The surface that this nanobody covers on the addiction module toxin RelE spans a helical face, a neighbouring strand near the N terminus and adjoining loops. It presents a mixture of charged and hydrophobic side chains.

Target sequence: MYKVEIYEDEYGDSELKDWLRELKRRKNHGIKEARIVLNQIHYCIERIKWEGTYVPGQIAKHIVDDIWELRPDKYRVMFFQVKEGRFILLNHFRKETQKTPPKQIRKAIQLRDDWNKRNH

Starting nanobody: QVQLQESGGGLVQAGGSLRLSCTTSGFTFSSAYLSWFRQAPGEEREFVGAIYGDGSYIDYADSVKGRFTISRDNAKNTFYLQMNSLKTEDTAVYYCAKGWLIIITRHPDIFDYWGQGTQVTVSS

This is the structural model for those sequences.
Amino acid sequence: MYKVEIYEDEYGDSELKDWLRELKRRKNHGIKEARIVLNQIHYCIERIKWEGTYVPGQIAKHIVDDIWELRPDKYRVMFFQVKEGRFILLNHFRKETQKTPPKQIRKAIQLRDDWNKRNH
Amino acid sequence: QVQLQESGGGLVQAGGSLRLSCTTSGFTFSSAYLSWFRQAPGEEREFVGAIYGDGSYIDYADSVKGRFTISRDNAKNTFYLQMNSLKTEDTAVYYCAKGWLIIITRHPDIFDYWGQGTQVTVSS
């Protein structure tokens, strides 16, 4: 069983955490799209918690190096695996094309490198 | 419906001990990420510690490590905070909370179900 964590910078801030909080707020105000996305995020997290990256490509897909993408509904959440059975969720984006945008990959690598620098 | 209820707060002298309980319902306890927070007057809520309900992960804030212990009783859907060697700076309202995602975090923003709180007062 894997542990799932959200990236936070040295001040405890996270773009991903902010987005998840906004989705929760929209769901609490009855927005159906937000509820669907949150349910899919929860489902994808449950799958990788129990199965790691041995999941269907509809749940998670390898991108580059140790960077993976979680695939909740029309959104993507970049993550990487650290030793000791942990996944660190990094950044998110809305899917507009079949390929993961290079900008989003660079951002994920930047956040992973920052995490590794502060958590070795 | 998710519910959490703290109990066990009170007045205790510095150096003493106190045990808090959080009784839960409305979710699968063994699959949850559960936490203790505390809040002194005029302060933000402060992380104290957390546990996966299946016991596979336990975390403590540096300020309480070695003095506080989190434990669970899955049969009673209850988890506990044993507080030893209490200090006056431990005085606060203590809350138990459940995360709305199964994600390890110390920030209160990922917790959406909170108890009512129980007062702990440590006198010198």

Residues are numbered sequentially along each chain, not by an antibody scheme. At the start, most contacts come from the binder's third complementarity-determining region (CDR3), which lies against the helices and makes a backbone hydrogen bond from its I104 to target V4. All structures and shifts in binding described here are computed, not measured. Each design is built on and compared with the reference, the best sequence up to that point.

## Design 1: W100->E

Binder W100, in CDR3, rests against target L20, K24 and L38. After W100->E, the binder is predicted to bind more tightly, and this design becomes the reference.

The glutamate gives up that packing for a salt bridge with target K27 and a backbone-mediated hydrogen bond to H42. Nearby contacts shift, with binder L101 reaching target I41 and binder I102 leaving target E46. The lysines at this end of the site probably suit an acid better than a bulky ring.

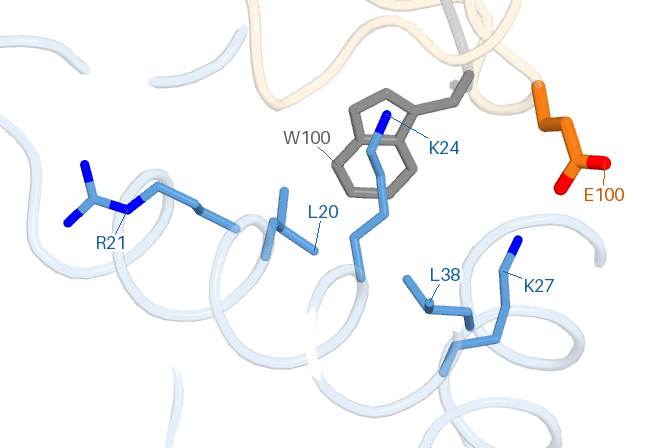
W100->E beside target L20, K24, K27 and L38, with the old side chain gray, the new one orange and target residues blue. Only one of the repeated predictions is pictured each time, with dashes for its possible hydrogen bonds; the description keeps to bonds found in a majority of the models.

## Design 2: I110->D

In the reference, CDR3 residue I110 touches target L20. The prediction places I110->D far above the reference, and the change is carried forward with E100.

The aspartate lies against target K17 and forms salt bridges with both K17 and R21. These basic residues sit one helical turn apart, so a carboxylate between them plausibly explains the gain. Farther off, binder S31 gains a hydrogen bond to target E46, and binder Y52 and D54 engage target K49.

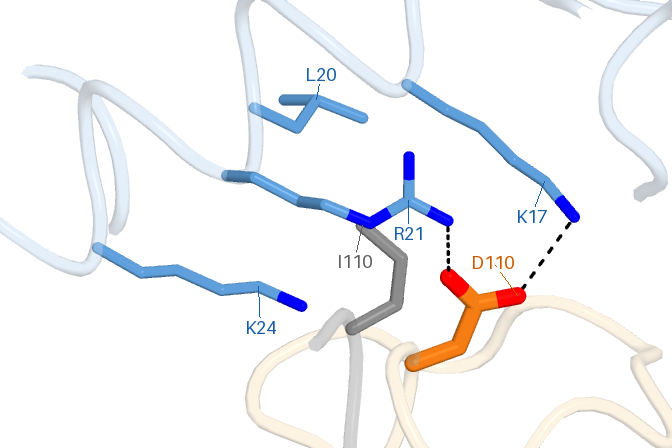
I110->D with target K17, L20, R21 and K24.

## Design 3: L101->W + D112->Y

Within CDR3, L101 nestles among target L20, I41 and H42, while binder D112 forms a salt bridge with target K24. The sequence containing L101->W + D112->Y is predicted to bind far more loosely and is set aside.

No reliable binding geometry emerges. Tryptophan may be too large for the leucine's space, and tyrosine cannot preserve the salt bridge, but the two effects cannot be separated.

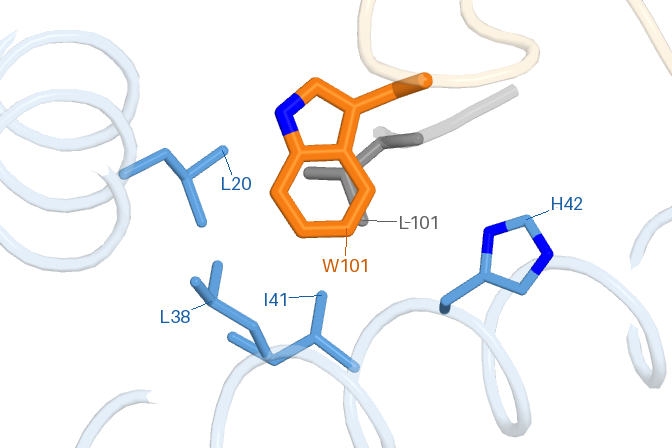
L101->W with target L20, L38, I41 and H42.

## Design 4: S31->E

Binder S31, in CDR1, makes a hydrogen bond to target E46. S31->E weakens predicted binding, so serine stays.

The hydrogen bond disappears, and the new carboxylate sits close to that of target E46. Repulsion is the likely cost. Although acids help opposite the target's basic helix, this patch carries a negative charge of its own.

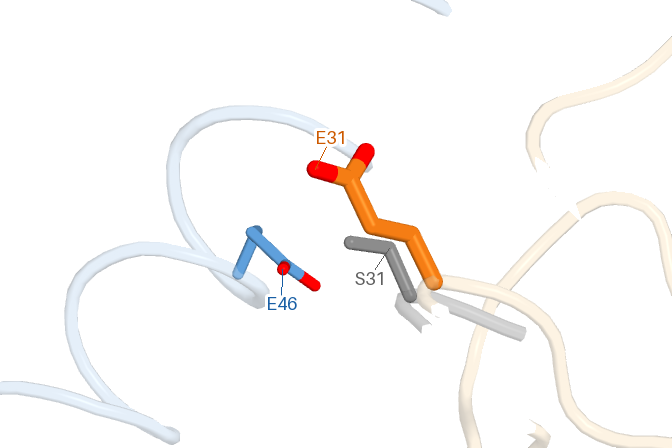
S31->E beside target E46.

## Design 5: D109->E

CDR3 residue D109 only grazes target R21 in the reference. In the D109->E variant, the binder's modelled hold on the target is essentially unchanged, and the reference stands.

Glutamate keeps the charge and adds reach, yet its contact with target R21 remains marginal. The position appears too peripheral for the length of the acid to matter.

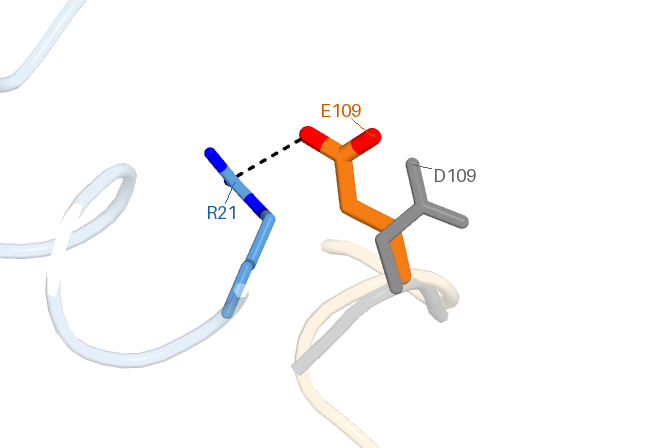
D109->E beside target R21.

## Design 6: I103->N

Binder I103, in CDR3, sits against V4, E5 and I6 of the target strand and I45 of a target helix. I103->N is predicted to underperform the reference by a wide margin and is not kept.

The asparagine makes a backbone hydrogen bond with target V4 and also touches and hydrogen-bonds to K49. Binder S31 loses its bond to target E46, and binder Y52 and D54 lose target K49. The new polar contacts apparently cannot repay these losses and the missing hydrophobic packing.

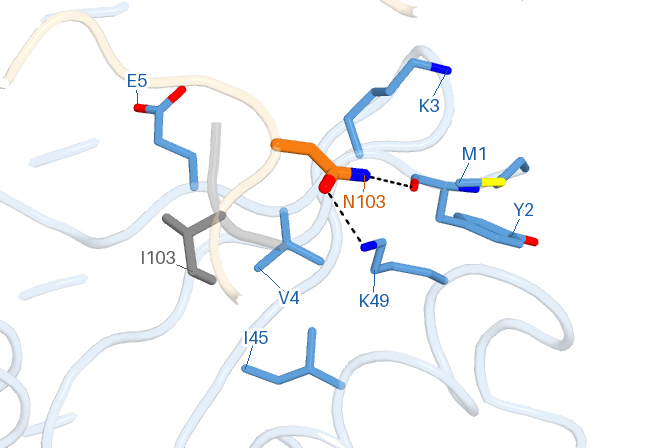
I103->N with target V4, E5, I45 and K49.

## Design 7: T105->R

CDR3 residue T105 makes only a glancing contact with target K17. After T105->R, the binder is expected to bind much more loosely, so threonine remains.

The complex is too uncertain for contacts to be assigned. A long, positive side chain could crowd the interface or repel target K17. A residue that touches little is not necessarily free to vary.

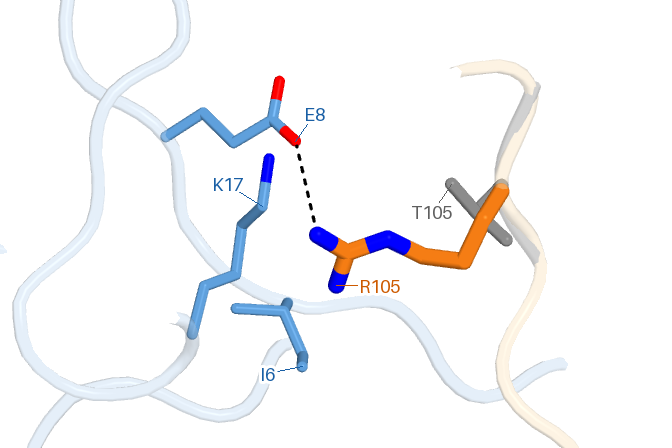
T105->R with target I6, E8 and K17.

## Design 8: S31->Y

This change replaces the small CDR1 serine that hydrogen-bonds to target E46. The calculation puts S31->Y about level with the reference, which is retained.

Tyrosine loses the hydrogen bond but lies against target E46 and W50. The added packing seems to offset the lost polar contact, so bulk alone is not prohibitive here.

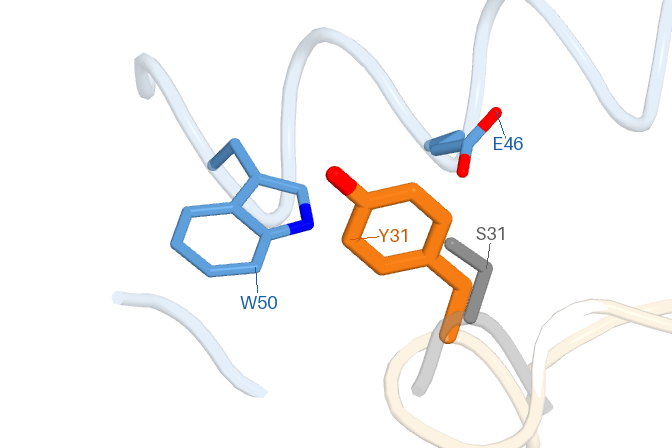
S31->Y with target E46 and W50.

## Design 9: L101->V + D110->W

Binder L101 contacts target L20, I41 and H42, and binder D110 pairs with target K17 and R21. The sequence containing L101->V + D110->W is expected to bind far less tightly, and neither change is kept.

The binder cannot be placed with confidence. Valine may be too short to reach the leucine's partners, while tryptophan removes the charge that the salt bridges need. Either change, or both, could be responsible.

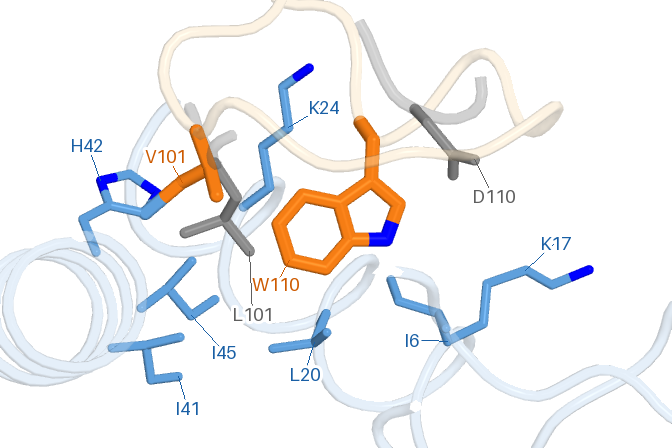
L101->V + D110->W with target K17, L20, I41 and H42.

## Design 10: D110->Y

Here binder D110, the partner of target K17 and R21, changes alone. D110->Y greatly weakens predicted binding, and aspartate stays.

Again there is no dependable model of the complex. An aromatic residue at 110 is thus damaging even with binder L101 intact. Since isoleucine also does much worse than aspartate, the position probably calls for a compact, negative side chain.

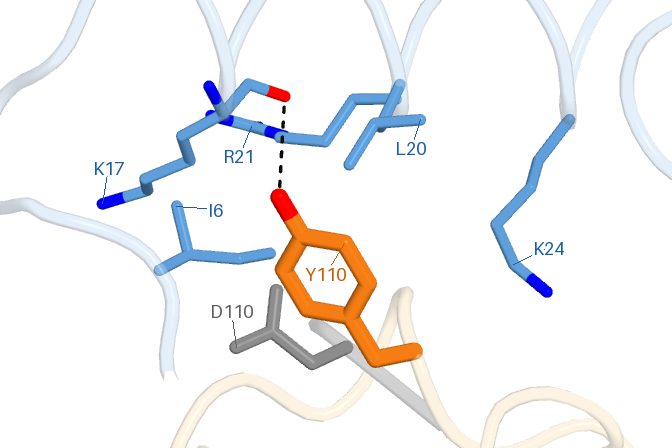
D110->Y with target K17, L20, R21 and K24.

## Design 11: I103->L

Binder I103, which touches target V4, E5, I6 and I45, is exchanged for its isomer. In the I103->L variant, the computed hold on the target is much weaker, so isoleucine is retained.

Of those partners, leucine keeps only V4. The bond from binder S31 to target E46 is lost, as are the contacts of binder Y52 and D54 with target K49. Taken with the asparagine result, this suggests that the site needs shape as well as hydrophobicity: isoleucine branches nearer the backbone than leucine does.

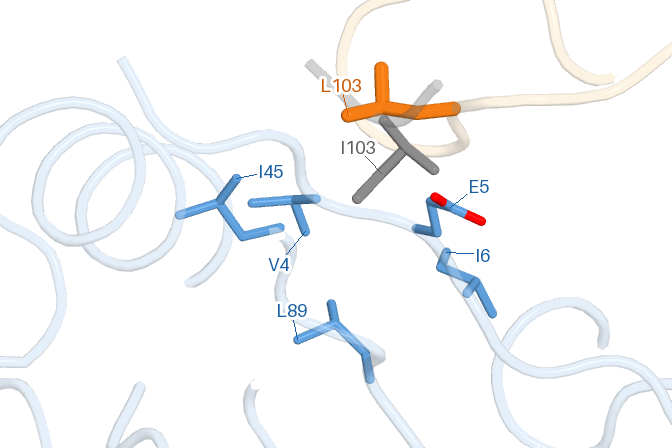
I103->L with target V4, E5, I6 and I45.

## Design 12: I102->D + H107->R

In CDR3, I102 lies against target I45, E46 and K49, and binder H107 hydrogen-bonds to target E8. I102->D + H107->R is predicted to outperform the reference and takes its place.

Binder D102 hydrogen-bonds to target H42 and makes a backbone-mediated bond to K49, while binder R107 forms a salt bridge with target E8. Each also approaches a like charge on the target, E46 and K17 respectively. Binder S31 gains contacts with target K49 and W50, although binder D54 loses its salt bridge. The new interactions seem to outweigh the costs, but this comparison cannot divide the credit between the changes.

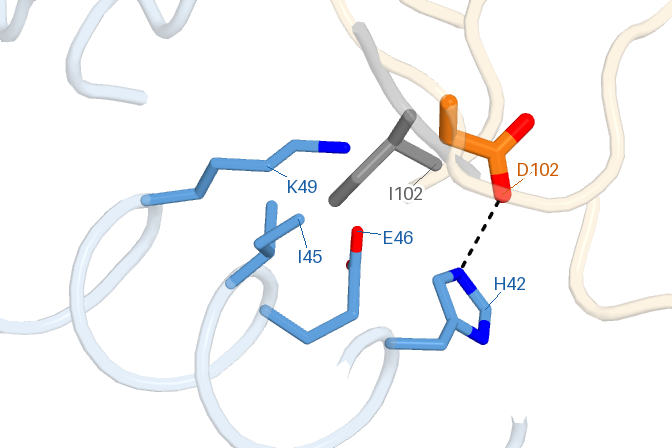
I102->D with target H42, I45, E46 and K49.

## Design 13: S31->T

Binder S31 now hydrogen-bonds to target E46, has a backbone-mediated bond to K49 and touches W50. After S31->T, the binder is predicted to bind more loosely, and the change is dropped.

Threonine keeps the contacts with target K49 and W50 but loses E46. Binder Y52, in CDR2, also loses its packing against target K3 and its bonds to the backbone of Y2 and V4. The extra methyl group may misalign the hydroxyl and disturb the neighbouring loop.

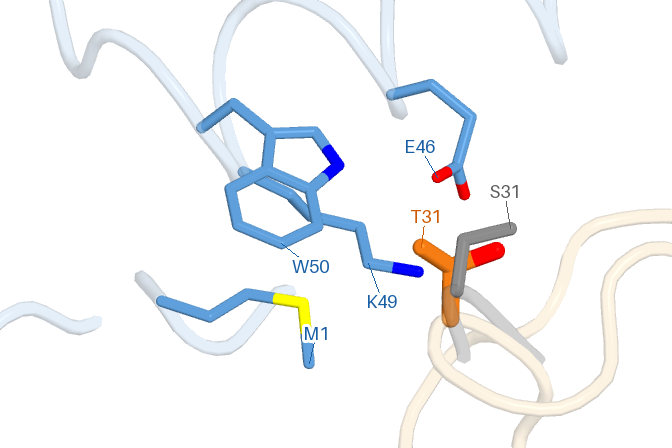
S31->T with target M1, E46, K49 and W50.

## Design 14: S31->D + D112->E

Binder S31 contacts target E46, K49 and W50, while binder D112 pairs with target K24. Modelling ranks S31->D + D112->E below the reference, so neither change is adopted.

Binder E112 preserves the packing and salt bridge with target K24. Binder D31 keeps the bond to target K49 and hydrogen-bonds to W50, but brings a negative charge close to E46. That repulsion is the likelier cause, given S31->E, although the changes are not tested separately.

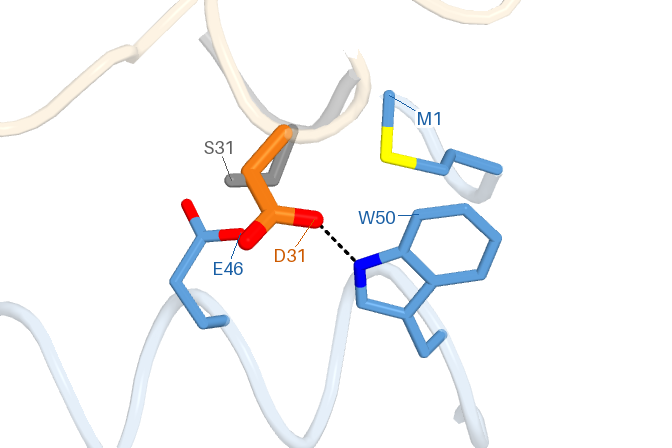
S31->D with target M1, E46 and W50.

## Design 15: R107->Y

Binder R107 lies along target E8 and forms a salt bridge with it, close to the positive charge of target K17. The sequence containing R107->Y is predicted to bind more loosely, so arginine stays.

Tyrosine still touches target E8 but cannot pair with its charge. The salt bridge appears to be worth more than relief from the nearby lysine.

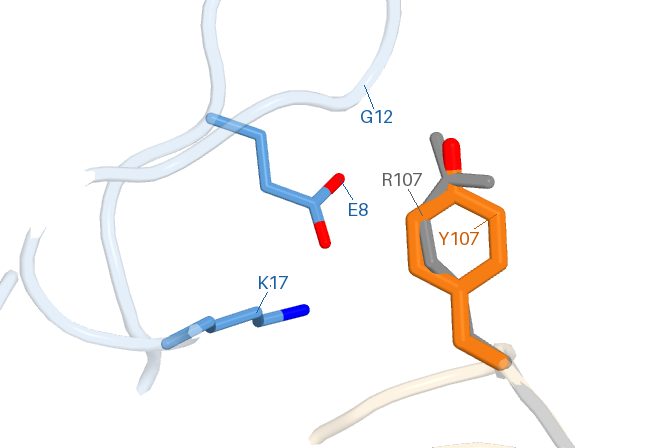
R107->Y with target E8, G12 and K17.

## Design 16: S31->I

A branched hydrocarbon replaces binder S31, the partner of target E46, K49 and W50. S31->I weakens computed binding, and the reference stands.

Isoleucine rests against target E46 alone and makes neither of the serine's hydrogen bonds. As with threonine, binder Y52 loses its contacts with target Y2, K3 and V4. Because the larger tyrosine is tolerated in an earlier reference, branching next to the backbone is a more plausible problem than size.

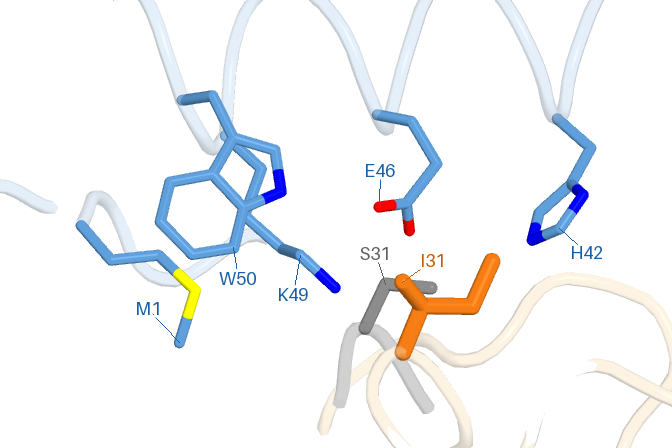
S31->I with target H42, E46, K49 and W50.

## The final design and its interface

The best sequence overall is design 12, which carries W100->E + I102->D + H107->R + I110->D. It is predicted to bind far better than the starting nanobody, and its interface is modelled with confidence.

Final nanobody: QVQLQESGGGLVQAGGSLRLSCTTSGFTFSSAYLSWFRQAPGEEREFVGAIYGDGSYIDYADSVKGRFTISRDNAKNTFYLQMNSLKTEDTAVYYCAKGELDIITRRPDDFDYWGQGTQVTVSS

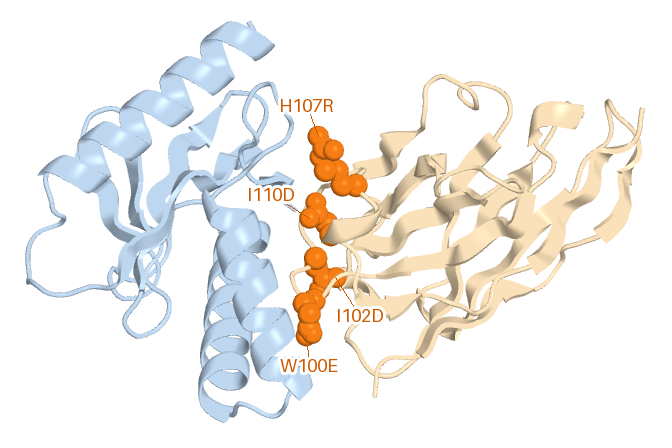
The whole final complex, with the target pale blue, the binder pale orange and side chains that differ from the start as orange spheres.

The predictions favor a closely fitted hydrophobic centre in CDR3. Binder I103 bridges target V4, I6 and I45, and binder I104 bonds to the backbone of the target strand. Binder L101 fits among target L20, I41 and H42, though it is varied only alongside other changes. CDR2, chiefly through Y52, covers the target's N terminus.

Around this centre, the predictions favor charges matched to their local partners. Binder E100, D110 and D112 meet target K27, K17 and K24 respectively, while binder R107 meets target E8. Binder D102 hydrogen-bonds to target H42, but its separate value is unknown. At binder position 31, serine suits target E46, and tyrosine does about as well in the one background tested.

The changes to avoid in the binder, on these predictions, are aromatic residues at 110, arginine at 105, tyrosine at 107, acidic or beta-branched residues at 31, and the replacement of I103 by asparagine or even by leucine.